The starting design is a 121-residue nanobody against a predicted nuclease of the RNase H fold (HicB family) from Gammaproteobacteria, which it meets through CDR1 and CDR3. All structures and binding effects here are model predictions, and experiments might show otherwise.

Target sequence: MNAQDYGITVRRVIEEGEPCFEARVRELPDVVEYADTFEEAYELAIDTIETTAEALAEQGRAMPGPQPPADDFSGRITLRVPKTLHRALAHLAEDEGVSLNQHIVTVLSYCQNAPYGAGTPES

Starting nanobody: EVQLLESGGGEVQPGGSLRLSCAASGFKFRLADMHWYRQAPGKQREWVSTIDTDGSTEYASSVKGRFTISRDNAKNTLYLQMSSLRAEDTAVYYCAKVVLILELGVVANYWGQGTLVTVKP

Backbone model:
Amino acid sequence: MNAQDYGITVRRVIEEGEPCFEARVRELPDVVEYADTFEEAYELAIDTIETTAEALAEQGRAMPGPQPPADDFSGRITLRVPKTLHRALAHLAEDEGVSLNQHIVTVLSYCQNAPYGAGTPES
Amino acid sequence: EVQLLESGGGEVQPGGSLRLSCAASGFKFRLADMHWYRQAPGKQREWVSTIDTDGSTEYASSVKGRFTISRDNAKNTLYLQMSSLRAEDTAVYYCAKVVLILELGVVANYWGQGTLVTVKP
């Protein structure tokens, strides 16, 4: 087990009106450590991961391994389209009583996938 | 690195008083809950008292009304004022920083070396 492989996040925060650094461990949500510097906060997170593994080992239990971050595709895409296409999409969205964004999602879903209940465009 | 250094132990007669101190470094002391534990000879370590970050305190029933936990955040120091001491209070007293990992049902503990309190019979 290598504590450096865990999802450690260190951020500057204001706690009770004083700046400090907060370290969190993604795989261990109960772990929150505070220190005066980035390096101290990171080191505390490492120490607590290792101490947790030792406590589990004393009970004959294995430390849960590090996990990759969840996929975080935002769902946000930026496109450039011809003005005539933009106008057509906006008019179609208005005619259907939906937002431009909702109409675009419906069109893309229909064109991307064969209908399977969830991908069928709605009128 | 977390460092906890207890002091103030010694010998005392029944009914006497002692004040224990714990110098802390390596973490943001004022943002951590702090604890006292003790271990009598031949027994398991037991919780004595806790003080949280807002100054709220809790005590084991065996010491409530006789011991007072306090903290000085400017000096990074934890205290235990012990009064009306009894022979059963004889133990090594430990300052502790504790991280509870509820999801796993374990505790990551940081201890000092301890300070011995002996109450003469």

Numbering is sequential along each chain, with no antibody scheme. In CDR1, Lys28 and Arg30 form salt bridges with an acidic target patch (Glu16, Glu18, Asp36), with Phe27 and Leu31 packed nearby. In CDR3, Lys97 pairs with target Glu33, the loop tip hydrogen-bonds to target Asp30 and Arg61, and Val99, Val106, Ala108 and Tyr110 lie along a target helix. Each design is made from, and compared with, the best so far, called the parent.

Design 1 changes valine 106 to tryptophan and alanine 108 to tyrosine. The valine rests on target Ala55 and Leu56, the alanine on Thr51. As a binder, the variant is predicted to be inferior to the parent. The pose shifts and both rings only graze the target, suggesting that they are too bulky to settle against the helix.

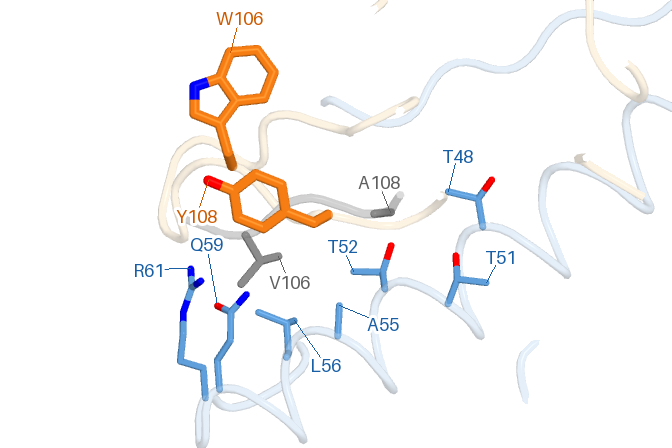
Valine 106 to tryptophan and alanine 108 to tyrosine near target Thr51, Ala55 and Arg61, with old side chains gray, new ones orange and target residues blue. In every panel, a dashed line is a polar contact in that particular model; only those that persist from model to model count as bonds in the text.

Design 2 changes glycine 26 to tryptophan and arginine 30 to asparagine. The glycine skims target Leu44, while the arginine pairs with target Glu16 and Glu18 and bonds to the Glu15 backbone. Predicted affinity stays about the same, and the parent is kept. Asn30 gives up the salt bridges, but new packing, including Trp26 against target Glu40, may compensate.

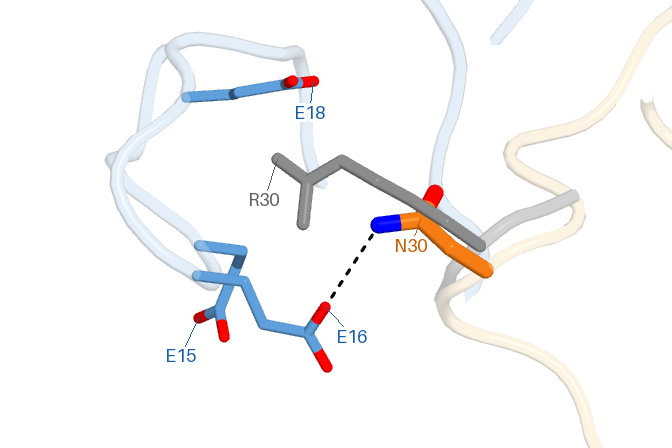
Arginine 30 to asparagine beside target Glu15, Glu16 and Glu18.

Design 3 changes arginine 30 to tyrosine, at the same acidic patch, and valine 107 to leucine, where the valine brushes target Ala55. The modelled interaction is essentially unaffected, so the parent stays. Tyr30 lies against target Glu16 and hydrogen-bonds to Glu18, while Leu107 remains peripheral. Position 30 apparently does not require a positive charge.

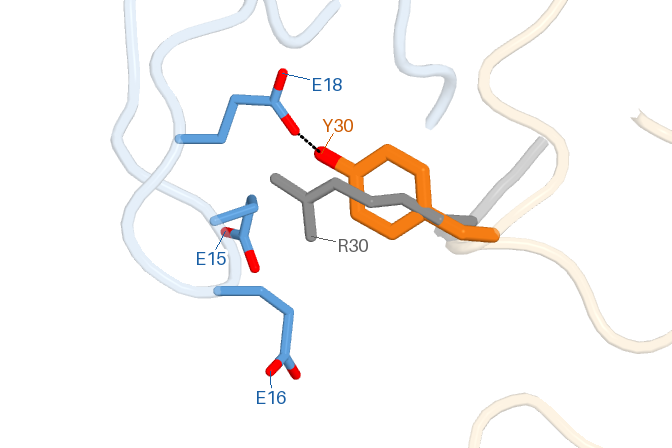
Arginine 30 to tyrosine beside target Glu15, Glu16 and Glu18.

Design 4 changes leucine 102 to serine and asparagine 109 to alanine. The leucine's backbone bonds to target Asp30, and the asparagine just reaches Thr51. Together they increase predicted affinity, and this design becomes the parent. Neither new residue makes much contact, but binder Leu100 now meets target Asp30, and binder Val107 engages target Gln59 and Arg61. This resettling of CDR3 may outweigh the contacts lost, some of them in CDR1.

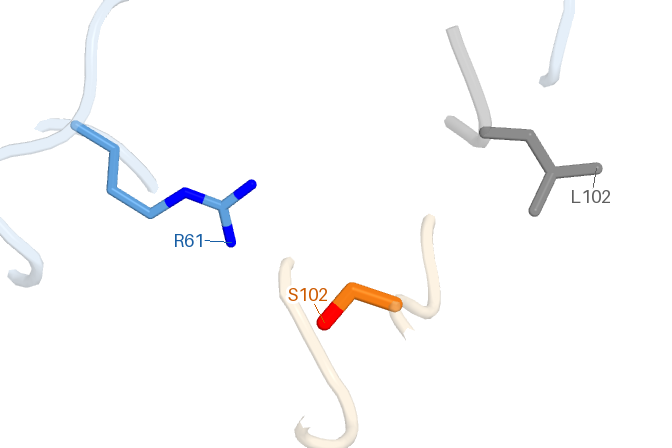
Leucine 102 to serine near target Arg61, with the earlier binder laid onto the new pose.

Design 5 changes leucine 100 to isoleucine and alanine 108 to phenylalanine. The old residues sit against target Asp30 and Thr52, respectively. The result is expected to be a poorer binder than the parent. Phe108 finds target Thr48 and Thr51, but the pose moves and binder Val99 and Val107 lose contacts. As in design 1, a ring at 108 may displace the loop.

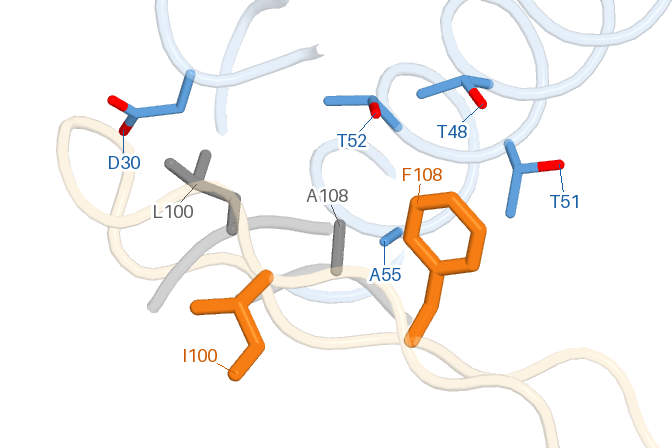
Leucine 100 to isoleucine and alanine 108 to phenylalanine with target Asp30, Thr48, Thr51 and Thr52.

Design 6 changes phenylalanine 27 to isoleucine and leucine 31 to proline. The phenylalanine grazes target Leu44, and the leucine nestles against Glu15, Glu16 and Tyr34. Predicted affinity drops sharply. No reliable binding arrangement emerges. Losing the leucine's packing or distorting CDR1 could each be responsible.

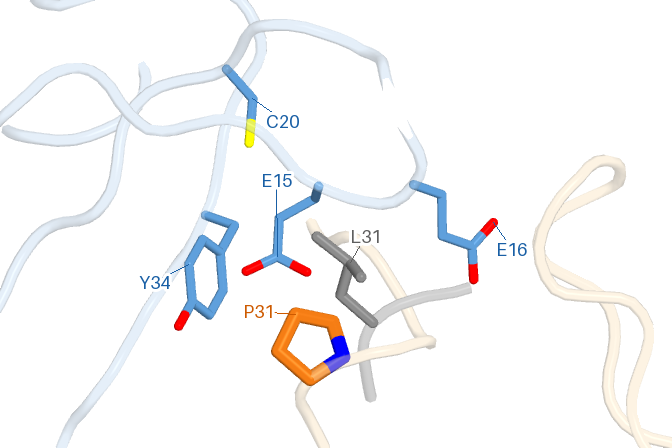
Leucine 31 to proline among target Glu15, Glu16 and Tyr34.

Design 7 changes glutamate 103 to glycine and alanine 109 to asparagine. The glutamate has no stable partner, and the alanine lightly touches target Thr51. The computed interaction suffers. Gly103 is unengaged, while Asn109 hydrogen-bonds to target Thr51 and Thr52. Those bonds may come at the expense of the loop's fit, since binder Val107 loses its bond to target Gln59.

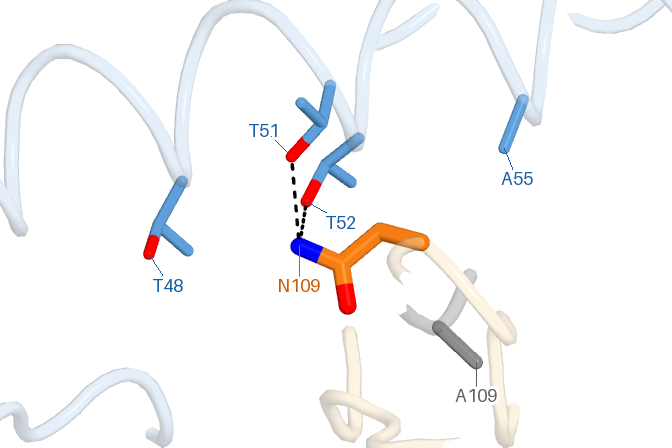
Alanine 109 to asparagine beside target Thr51 and Thr52.

Design 8 changes arginine 30 to lysine and lysine 97 to asparagine. The arginine pairs with target Glu16 and Glu18, and the original lysine with Glu33. These substitutions greatly decrease predicted affinity. Lys30 keeps a salt bridge to target Glu18, but Asn97 holds nothing. Because position 30 tolerates other residues, the lost Glu33 pairing is the likelier cause.

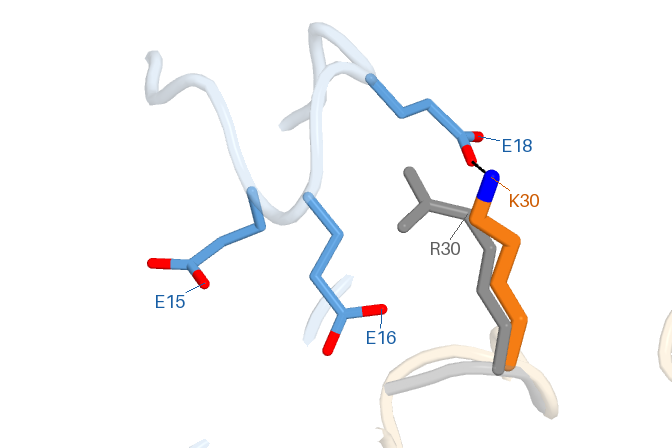
Arginine 30 to lysine beside target Glu15, Glu16 and Glu18.

Design 9 changes glutamate 103 to glycine and valine 106 to glycine. The glutamate makes no lasting contact, and the valine skims target Gln59. The variant is predicted to bind better than the parent and replaces it. The Gly103 backbone bonds to target Arg61, and binder Ser102 gains a hydrogen bond to target Gln59. Added flexibility plausibly lets the tip fit, although design 7 suggests that Gly103 is not enough in every setting.

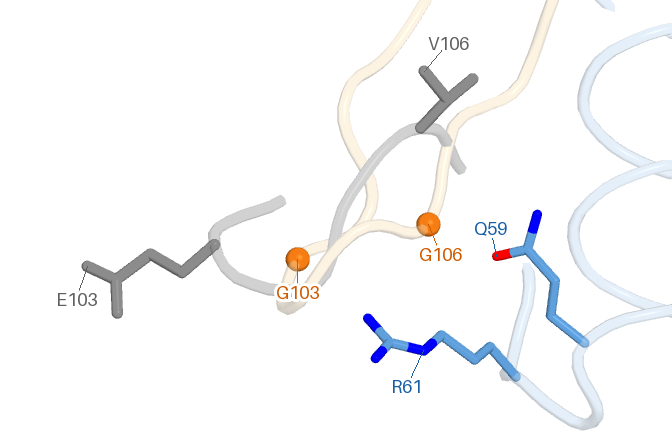
Glutamate 103 to glycine and valine 106 to glycine near target Gln59 and Arg61.

Design 10 changes serine 102 to glutamate and tyrosine 110 to threonine. The serine bonds to target Gln59 and Arg61, while the tyrosine covers target Asp47, Thr48 and Thr51 and hydrogen-bonds to the first two. Predicted affinity falls steeply. Glu102 makes a backbone bond to target Asp30 but brings a like charge close to it, and Thr110 loses touch with the helix. Repulsion and lost packing may both contribute.

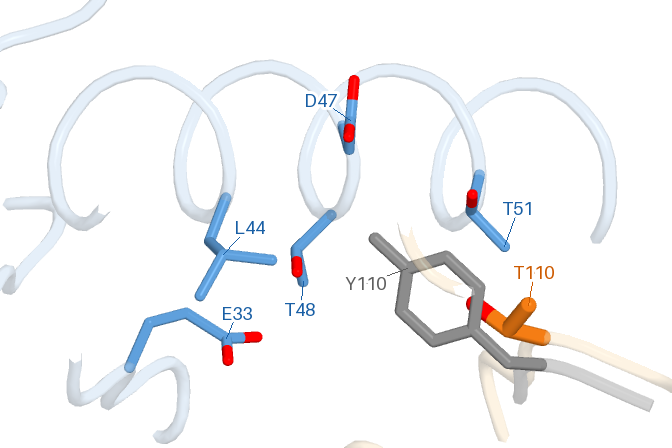
Tyrosine 110 to threonine facing target Asp47, Thr48 and Thr51.

Design 11 changes aspartate 54 to glycine in CDR2 and alanine 109 to serine. The aspartate has no consistent contact, and the alanine brushes target Thr51. The modelled interaction weakens. Gly54 stays unengaged and Ser109 bonds to target Thr52, while binder Val99 leaves target Thr48. This echoes design 7, hinting that a polar residue at 109 pulls the loop out of place.

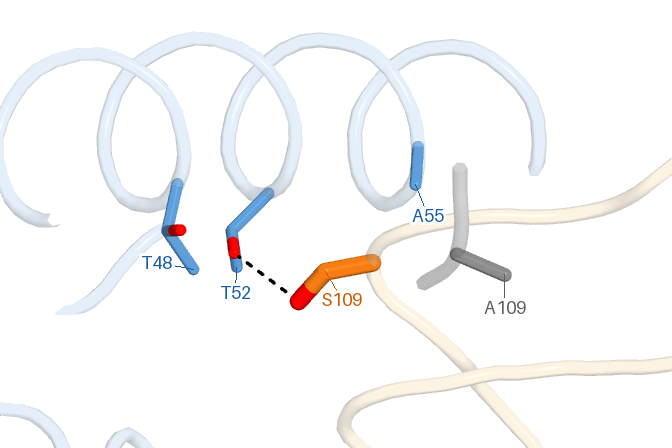
Alanine 109 to serine near target Thr48, Thr52 and Ala55.

Design 12 changes serine 102 to glycine and glycine 106 to valine. The serine holds target Gln59 and Arg61, and the original glycine just reaches Gln59. The pair lowers expected affinity. Gly102 has no stable contact, Val106 only grazes target Gln59, and binder Gly103 releases target Arg61. Extra packing by binder Val107 apparently cannot replace the tip's hydrogen bonds.

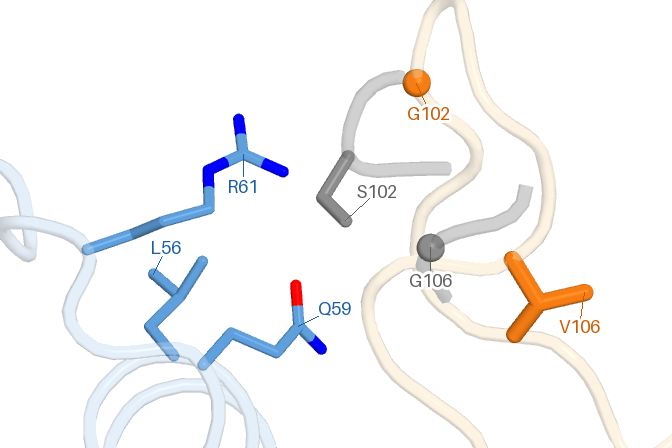
Serine 102 to glycine and glycine 106 to valine with target Leu56, Gln59 and Arg61.

Design 13 changes isoleucine 101 to phenylalanine and leucine 104 to aspartate. The isoleucine has no regular partner, and the leucine lightly touches target Arg61. Predicted binding is superior to the parent's, and both substitutions are carried forward. Asp104 forms a salt bridge with that arginine, while Phe101 remains unengaged. The charge pair is the likelier explanation, though it is not tested alone.

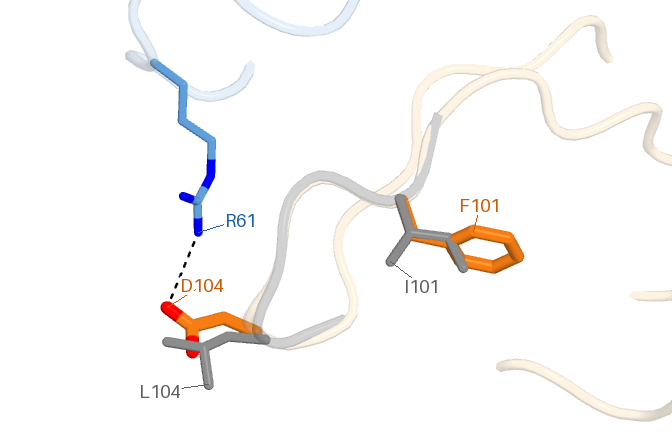
Isoleucine 101 to phenylalanine and leucine 104 to aspartate with target Arg61.

Design 14 changes lysine 97 to glutamate and glycine 103 to tyrosine. The lysine pairs with target Glu33, and the glycine's backbone bonds to Arg61. Predicted affinity plunges. The binder cannot be placed with confidence. An acid facing target Glu33 would probably be repelled, and tyrosine may also hinder the turn at the tip.

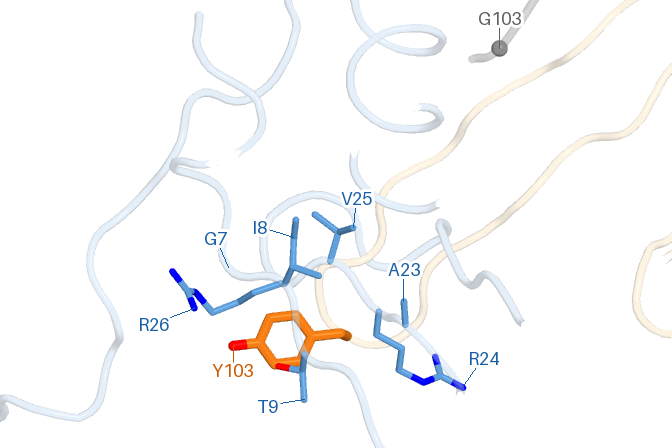
Glycine 103 to tyrosine, laid onto the parent's pose, near target Gly7 to Thr9 and Ala23 to Arg26.

Design 15 changes lysine 97 to histidine and alanine 109 to histidine, replacing the partner of target Glu33 and a light contact with target Thr51. The computed interaction suffers badly, leaving no trustworthy pose. Histidine, shorter and mostly neutral, is probably a poor stand-in for lysine, and it may crowd the helix at 109.

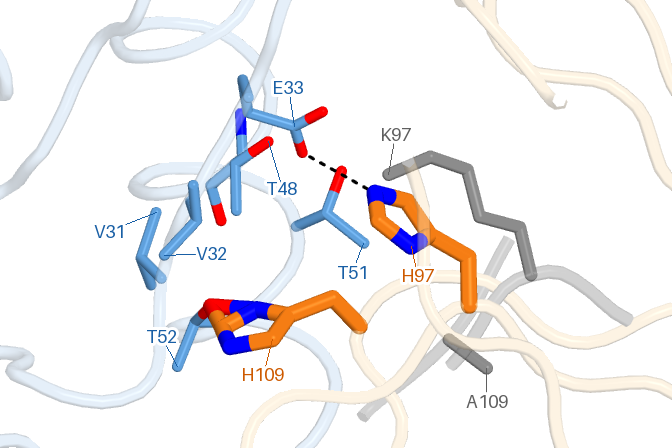
Lysine 97 to histidine and alanine 109 to histidine with target Glu33, Thr51 and Thr52.

Design 16 changes lysine 97 to alanine and valine 99 to histidine. The lysine bridges to target Glu33, and the valine leans on Thr48. The substitutions strongly reduce predicted affinity, and the modelled complex is unreliable. Alanine cannot form the salt bridge, and histidine may not fit the valine's space.

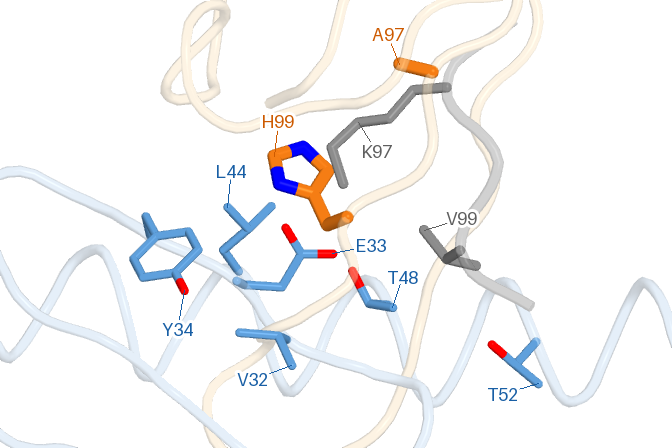
Lysine 97 to alanine and valine 99 to histidine, laid onto the parent's pose, near target Glu33 and Thr48.

Design 17 changes phenylalanine 27 to valine and leucine 31 to asparagine. The phenylalanine skims target Leu44, and the leucine rests on Glu15 and Tyr34. The variant is predicted to bind far worse than the parent. There is no dependable pose to explain this, but together with design 6 it suggests that at least one of these hydrophobic residues matters.

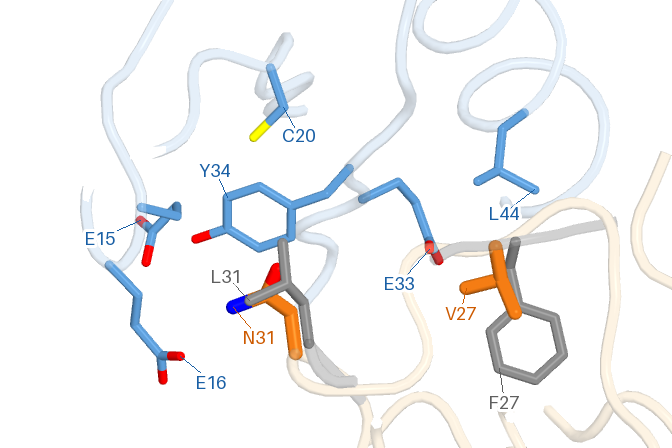
Phenylalanine 27 to valine and leucine 31 to asparagine among target Glu15, Tyr34 and Leu44.

The best overall is design 13, which has a confidently modelled interface and is predicted to bind far better than the start. It carries Ser102 and Ala109 from design 4, Gly103 and Gly106 from design 9, and its own Phe101 and Asp104.

Final nanobody: EVQLLESGGGEVQPGGSLRLSCAASGFKFRLADMHWYRQAPGKQREWVSTIDTDGSTEYASSVKGRFTISRDNAKNTLYLQMSSLRAEDTAVYYCAKVVLFSGDGGVAAYWGQGTLVTVKP

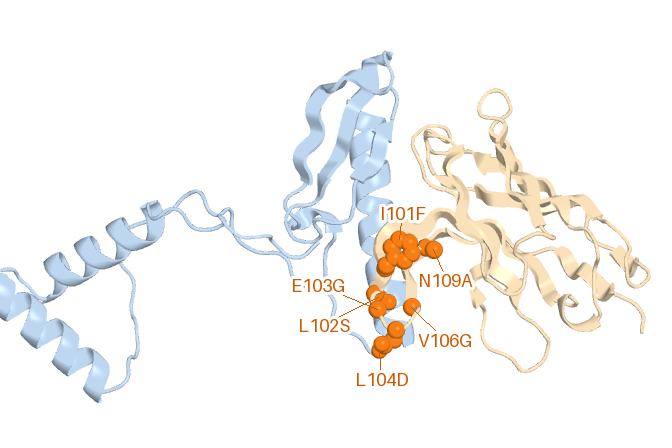
The whole final complex, with the target pale blue, the binder pale orange and side chains that differ from the start as orange spheres.

The predictions favor a binder that matches this target's charges, with Lys97 against target Glu33, Lys28 against target Asp36, and Asp104 against target Arg61. They favor hydrophobic packing from Leu31 on target Tyr34 and Val99 on target Thr48, with Phe27 retained and Tyr110 offering both a ring and hydrogen bonds to the helix. At the CDR3 tip, the small residues Ser102, Gly103 and Gly106 appear to allow hydrogen bonding to target Gln59 and Arg61. Binder position 30 is comparatively forgiving.

Because every substitution comes paired with another, individual preferences remain inferences. With that limit, the predictions favor alanine at binder positions 108 and 109 over rings at the former or polar residues at the latter, even when these add contacts. They weigh most heavily against designs that replace Lys97, replace Phe27 and Leu31 together, or combine an acid at 102 with the loss of Tyr110.